Client: My target is UPF0235 protein AUJ89_03740, or possibly one domain of it: MKLINIKVIANAKRNEVIEEEGRLKVRCRAPAVEGKANKAVIALLAKHLDVKKSRIKIGRGEKSAEKVIEVHF

The starting nanobody is: QLQLVESGGGLVQAGGSLRLSCTASGRTKSMGWFRQGPGKEREFVARITVLVGITYYADSVKGRFTISRDNAKNTLYLQMNSLKSEDTAVYYCAARPLTPDYDEDVYYSWGKGTRVTVSS

A model of the two together, with the target as the first chain:
């Protein structure tokens, strides 16, 4: 299992994943409505990491813009 | 465009070992190896994801082949041990480029291949 720190920017103009020092910044078009933004974040991370969505879980910060993501092997 | 350059192919006796290398010209989100044997379709061999390092292997090579990467050199490796005549093929390096636009699908870029011949 690997942990990744992320910062989520909801209601963004475009979908992007940006690698920064010690974290990923995830910009998503999805609104900051609980569930929608989290679902979009998981999909974007799966594309960025090139892994199946089922390997990705939100470990901490489910209701926060700052999250810890679990990537399961 | 992303360029992939393979090296390390050659002739080796069955039971022997060989190490393939592939250097990428740009950033990738995953890299892997495919092979095409005489009279066969191209088949998946192994893949590694770049940021998290998750590895995938075809059943036919599990326990014998090890995929790895050197991030500093942007270079992919395939260590092939306990080689069999069935491993004879042209081995292709493949990679999915890292792009910022996540509204589009990303297809593999391919190297020209390196030939591996395993003699009995």
């Amino acid at each position: 299992m690997k942990l990744i720190n992320i910062k989520v920017i909801a209601n963004a103009k475009r979908n992007e994943v940006i690698e920064e020092e010690g974290r990923l910044k995830v910009r998503c078009r999805a609104p900051a409505v609980e569930g929608k933004a989290n679902k979009a974040v998981i999909a974007l991370l799966a594309k960025h990491l090139d892994v199946k969505k089922s390997r990705i879980k939100i470990g901490r910060g489910e209701k926060s813009a700052e999250k810890v993501i679990e990537v399961h092997f | 465009q992303l360029q992939l350059v393979e090296s390390g192919g050659g002739l080796v006796q069955a039971g022997g070992s060989l190490r393939l290398s592939c250097t990428a010209s740009g950033r990738t989100k995953s890299m892997g190896w495919f092979r095409q044997g005489p009279g066969k379709e191209r088949e998946f061999v192994a893949r590694i994801t770049v940021l998290v390092g998750i590895t995938y292997y075809a059943d036919s090579v599990k326990g014998r082949f090890t995929i790895s990467r050197d991030n500093a050199k942007n270079t992919l490796y395939l260590q092939m041990n306990s080689l069999k005549s069935e491993d004879t093929a042209v081995y292709y390096c493949a990679a999915r480029p890292l792009t910022p636009d996540y509204d589009e699908d990303v297809y593999y870029s391919w190297g020209k291949g390196t030939r591996v011949t395993v003699s009995s």

How does it sit?

Consultant: Numbering each chain sequentially, binder R47 and R96 form salt bridges with target D50, which binder K29, S30 and T49 also touch. Binder L51, V52 and I54 cover a largely hydrophobic patch including target L49, V71 and F73. Binder Y102 lies against target E16, V17, L44, K47 and H48, while binder R27 pairs with target E19. All structures and binding changes here come from a model's assessment of each interface, not from measurement.

Client: The first step replaces both arginines that pair with target D50. Is R47Y+R96N worth synthesizing for tighter binding?

Consultant: No, it is predicted to bind far worse. No reliable pose emerges, plausibly because D50 loses both positive partners.

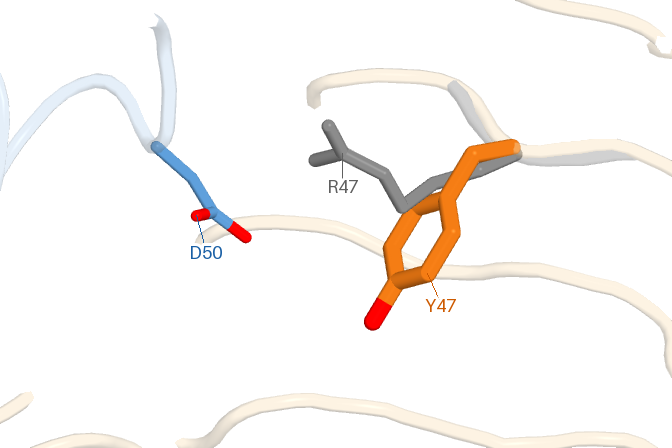
R47Y overlaid on the earlier pose near target D50, with the old side chain gray, the new one orange and target residues blue. The close-ups each come from a single predicted structure, whose polar contacts are dashed; a bond that most other predictions lack is treated as absent in the text.

Client: Binder I54 rests on target R55 and F73, and R96 pairs with target D50. Does I54G+R96Y hurt binding?

Consultant: Yes, predicted binding falls sharply, and the pose is uncertain. Lost packing, lost charge or both could be responsible.

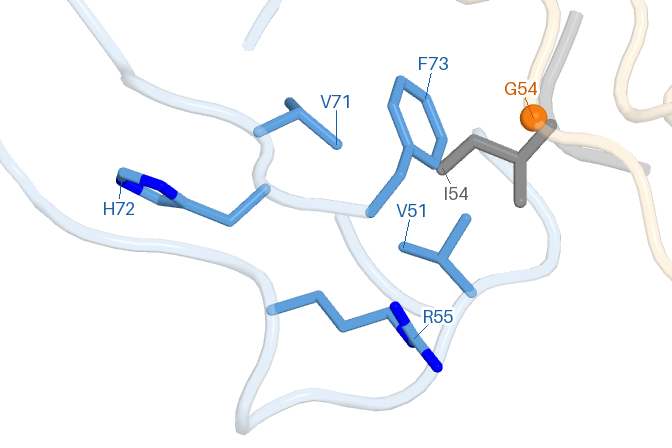
I54G near target V51, R55 and F73.

Client: Binder T49 touches target D50, and L98 touches target H48. Any benefit from T49M+L98D?

Consultant: None, it is a large predicted liability. The model cannot place the binder confidently; methionine may crowd D50, or aspartate may suit the H48 contact poorly.

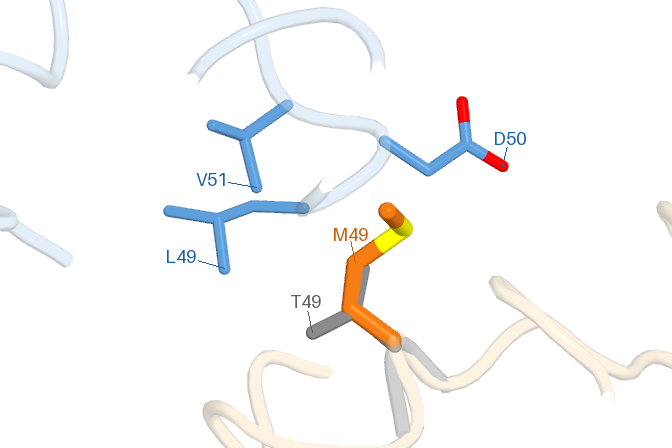
T49M overlaid on the earlier pose near target L49, D50 and V51.

Client: Is I54L worth making, at that contact with target R55 and F73?

Consultant: Yes, likely so: predicted binding improves, and it becomes the parent sequence for further steps. Leucine keeps both contacts and adds target V51, while binder V52 gains target F73. Its different branching probably fits the patch better.

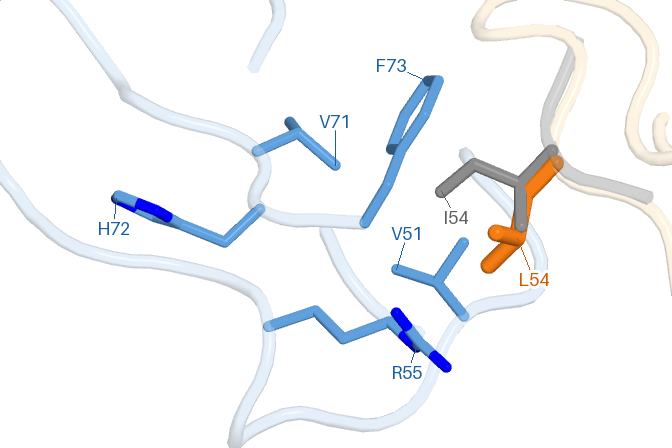
I54L among target V51, R55 and F73.

Client: Binder P100 grazes target N15 and E16, while Y102 packs broadly and hydrogen-bonds to target K47 and H48. Does P100N+Y102P hurt?

Consultant: No, it is predicted to help, and both replacements join the parent sequence. N100 makes a backbone-to-backbone hydrogen bond with target V17, and P102 sits against target N15, E16, V17 and L44. Proline lacks a backbone NH, so removing it at 100 may enable that bond, though this step cannot separate the two effects.

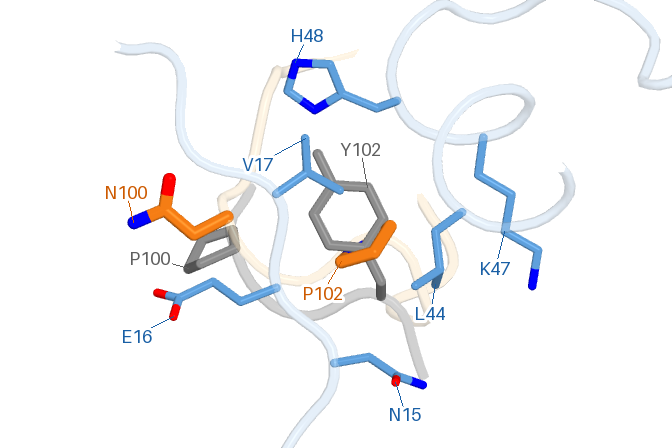
P100N+Y102P beside target N15, E16, V17, L44, K47 and H48.

Client: Binder V52 contacts target K2, L49, V71 and F73; D103 bonds to target N15 and pairs with K47. Any gain from V52Q+D103H?

Consultant: None, modelled binding is much weaker, with no dependable pose. A polar group in the hydrophobic patch and a lost salt bridge are both plausible causes.

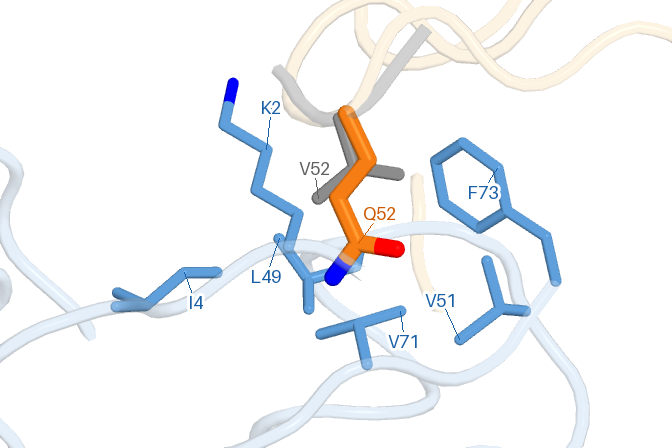
V52Q overlaid on the earlier pose near target K2, L49, V71 and F73.

Client: Binder L51 touches target L24 and L49, and its backbone bonds to target K2. Is L51F worth synthesizing?

Consultant: Probably not; predicted binding is about the same, so leucine stays. The ring adds target I4 and E19 but the K2 bond disappears, perhaps an even trade.

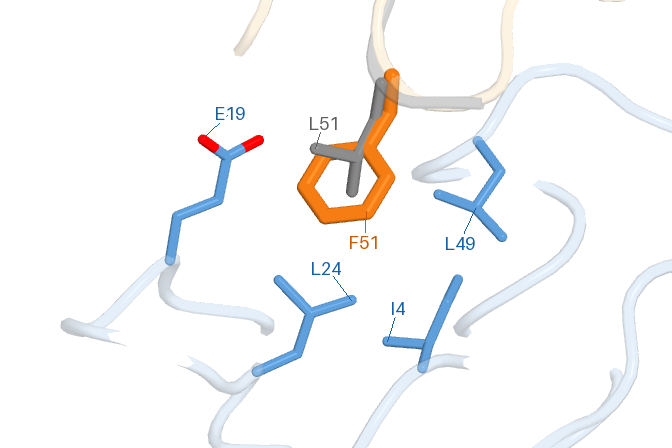
L51F among target I4, E19, L24 and L49.

Client: Binder R47 holds target D50, and V52 sits in the hydrophobic patch. Does R47H+V52D hurt?

Consultant: Yes, severely in the prediction, which gives no trustworthy pose. The pair probably sacrifices a salt bridge while pushing a charge against nonpolar side chains.

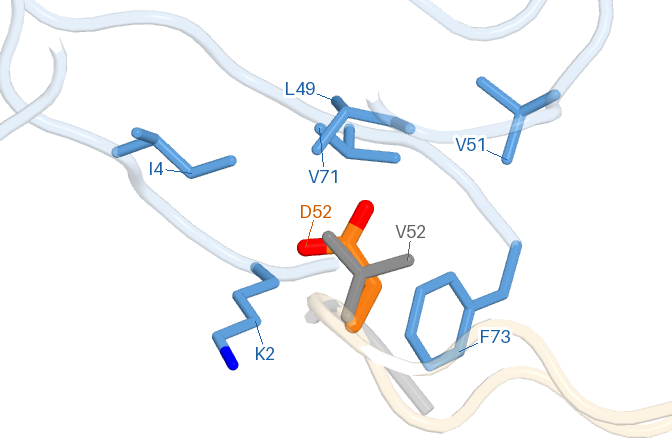
V52D overlaid on the earlier pose near target L49, V71 and F73.

Client: Binder L51 and V52 both lean on target L49. Any benefit from L51R+V52W?

Consultant: None, it is a major predicted liability. R51 pairs with target E19 and W52 adds target I4, but binder T49 loses target D50 and binder L54 loses target R55. The extra bulk may displace its neighbours.

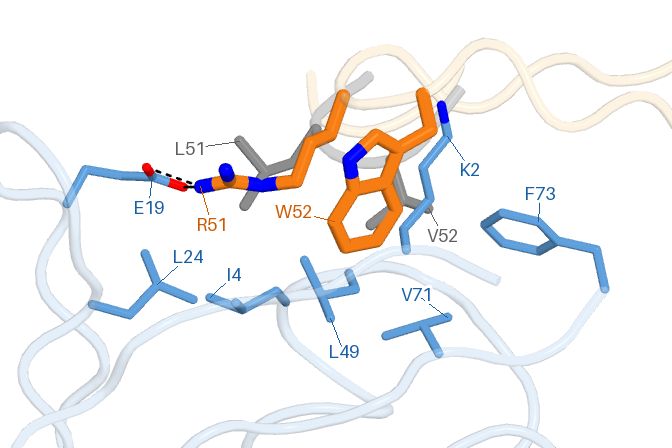
L51R+V52W near target I4, E19, L49 and F73.

Client: Binder D103 engages target N15 and K47. Is D103E worth making?

Consultant: Probably not; modelled binding looks unchanged, and aspartate stays. Glutamate keeps a hydrogen bond to N15 without the K47 salt bridge, suggesting that bridge matters little.

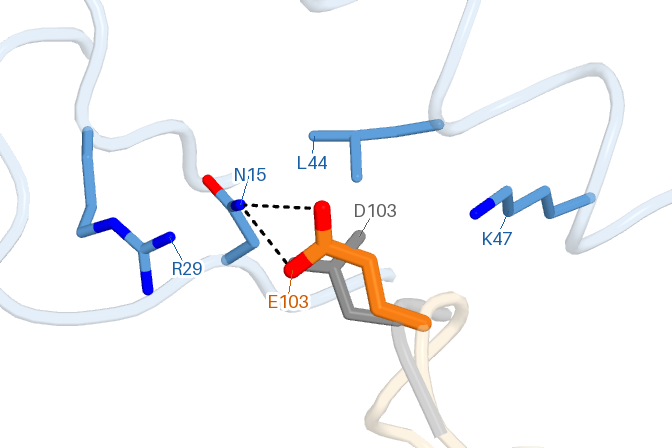
D103E near target N15, R29 and K47.

Client: Binder L51 touches target L24 and L49, and N100 bonds to target V17. Does L51W+N100K hurt?

Consultant: Yes, expected binding drops greatly. W51 retains leucine's contacts and adds target E19, but K100 only brushes the target. The missing V17 bond is a likely contributor, though tryptophan's bulk may also count.

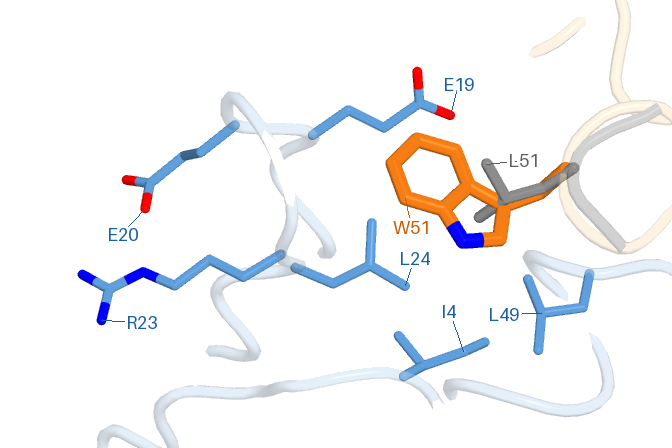
L51W near target E19, L24 and L49.

Client: Binder T49 touches target D50, and L54 touches target V51, R55 and F73. Any benefit from T49A+L54I?

Consultant: No predicted benefit or harm, so the parent sequence stands. A49 scarcely reaches the target, I54 loses target V51, and neighbouring packing thins. The contacts don't explain why this costs so little.

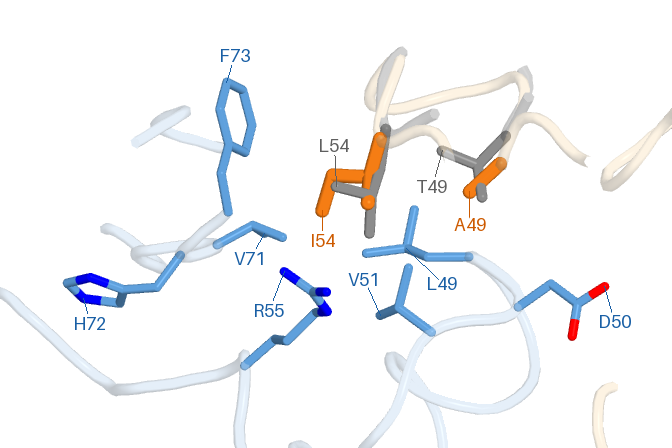
T49A+L54I near target D50, V51, R55 and F73.

Client: Is L54Y worth synthesizing, replacing that same leucine?

Consultant: No, it is expected to bind far worse. Tyrosine hydrogen-bonds to target R55 and keeps F73 but loses V51. Its long polar ring may fit this spot poorly.

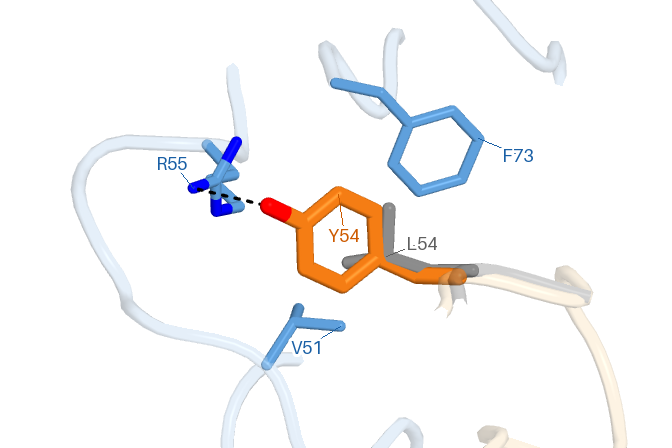
L54Y beside target V51, R55 and F73.

Client: Binder L51 lies on target L24 and L49, while D101 hardly meets target N15. Does L51R+D101E hurt?

Consultant: Yes, computed binding is far poorer, without a settled pose. Both variants carrying R51 fare badly, hinting that charge is unwelcome there, although neither isolates it.

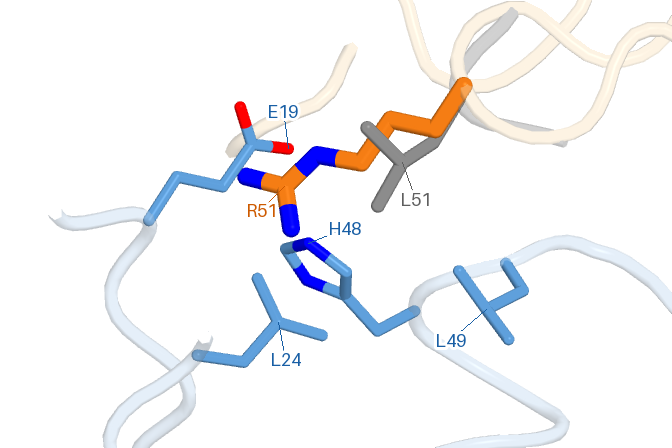
L51R overlaid on the earlier pose near target E19, L24, H48 and L49.

Client: Binder N100 has that backbone bond to target V17. Any benefit from N100Y?

Consultant: None, the predicted loss is large. Y100 makes no lasting contact, binder L98 loses target H48, and binder P102 loses target E16 and L44. The ring probably unseats the loop.

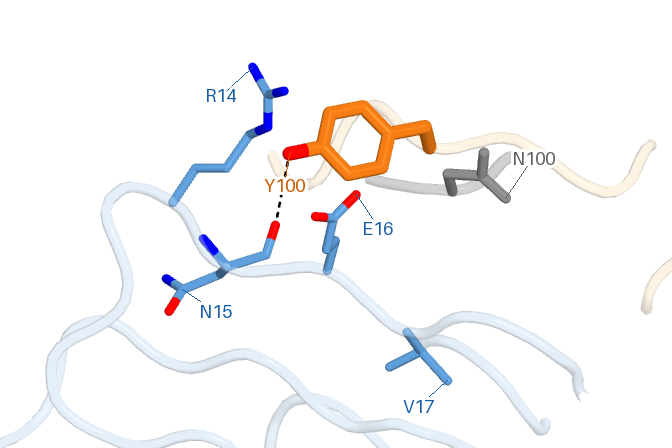
N100Y near target R14, N15, E16 and V17.

Client: Binder Y56 skims target V51 and R55, and P102 rests on target N15, E16, V17 and L44. Is Y56L+P102Y worth making?

Consultant: No, the model has it binding worse. L56 has no consistent contact, while Y102 hydrogen-bonds to target N15 and H48 but leaves E16. Proline's rigidity may be missed, or the cost may lie at 56.

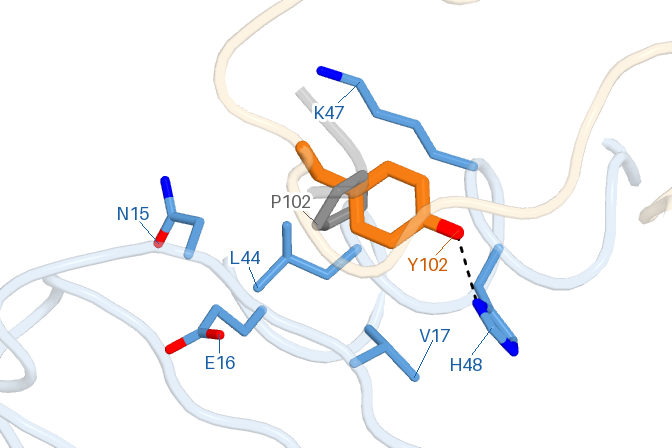
P102Y near target N15, V17, L44, K47 and H48.

Client: With binder L54 on target V51, R55 and F73, and P102 placed as before, does L54M+P102V hurt?

Consultant: No, predicted binding is essentially unchanged, and neither is kept. M54 preserves leucine's contacts; V102 adds target K47 and a backbone bond to target N15. Both sites seem to tolerate medium-sized nonpolar residues.

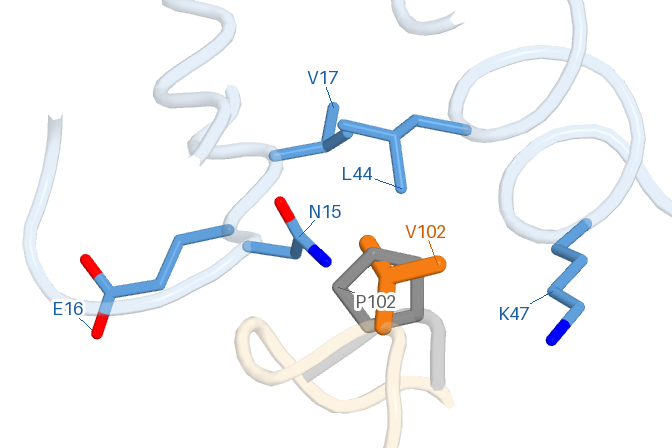
P102V among target N15, E16, V17, L44 and K47.

Client: Binder K29 bonds to the backbone of target K47 and, like T49, touches target D50. Any benefit from K29N+T49A?

Consultant: Yes, a predicted benefit, and both enter the parent sequence. N29 bonds to the backbones of target K47 and H48, while A49 makes only glancing contact. Binder L51 trades target L24 for H48, N100 gains target I18, and P102 gains a backbone bond to target K47. Asparagine's short amide may suit this helix end, but neither replacement appears alone.

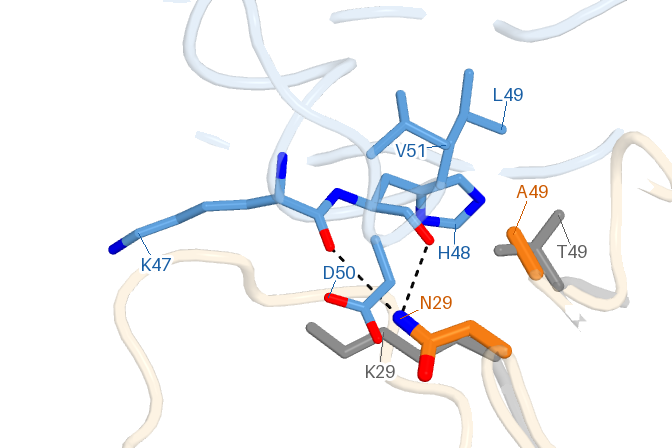
K29N+T49A near target K47, H48, L49 and D50.

Client: Binder V52 now contacts target K2, L49 and V71. Is V52Y worth synthesizing?

Consultant: No, predicted binding is far worse. No convincing pose remains, probably because the ring is too large for valine's place.

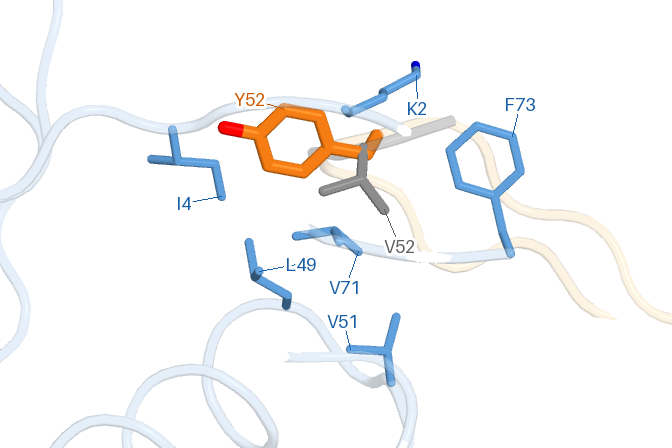
V52Y overlaid on the earlier pose near target K2, L49, V71 and F73.

Client: Which design comes out best?

Consultant: The one carrying K29N+T49A+I54L+P100N+Y102P, predicted to bind far better than the start: QLQLVESGGGLVQAGGSLRLSCTASGRTNSMGWFRQGPGKEREFVARIAVLVGLTYYADSVKGRFTISRDNAKNTLYLQMNSLKSEDTAVYYCAARPLTNDPDEDVYYSWGKGTRVTVSS

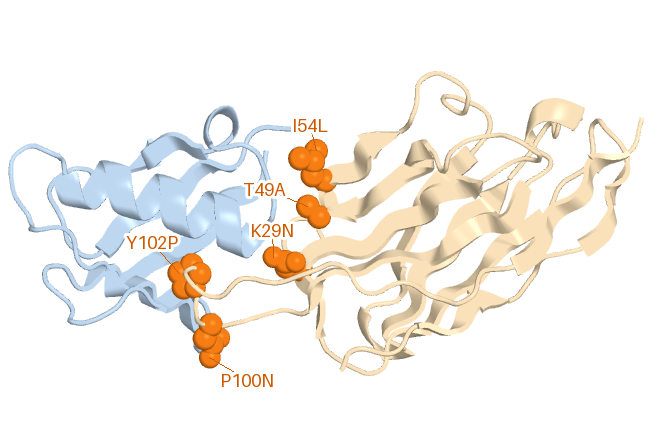
The final complex, with the target pale blue, the binder pale orange and side chains that differ from the start as orange spheres.

Client: What does this target want from a binder?

Consultant: The predictions favor three features. First is a polar grip around target D50, with binder R47 and R96 supplying salt bridges and S30 a hydrogen bond. Every variant lacking either arginine fares much worse, although each carries a second replacement. Nearby, they favor binder N29 bonding to the backbone of target K47 and H48, together with a small A49.

Second is well-fitted nonpolar packing around target L49, V71 and F73: leucine or phenylalanine at binder 51, valine at 52 and preferably leucine at 54. They disfavor tyrosine at 52 or 54 and, on paired evidence only, charge or tryptophan at 51 and 52.

Third is a loop lying close along target N15 to V17, with binder N100 making the backbone bond, proline or perhaps valine at 102, and either acidic residue at 103. Avoid tyrosine and possibly lysine at 100. Across these predictions, an extra hydrogen bond or salt bridge is no assurance of improvement when the surrounding packing suffers.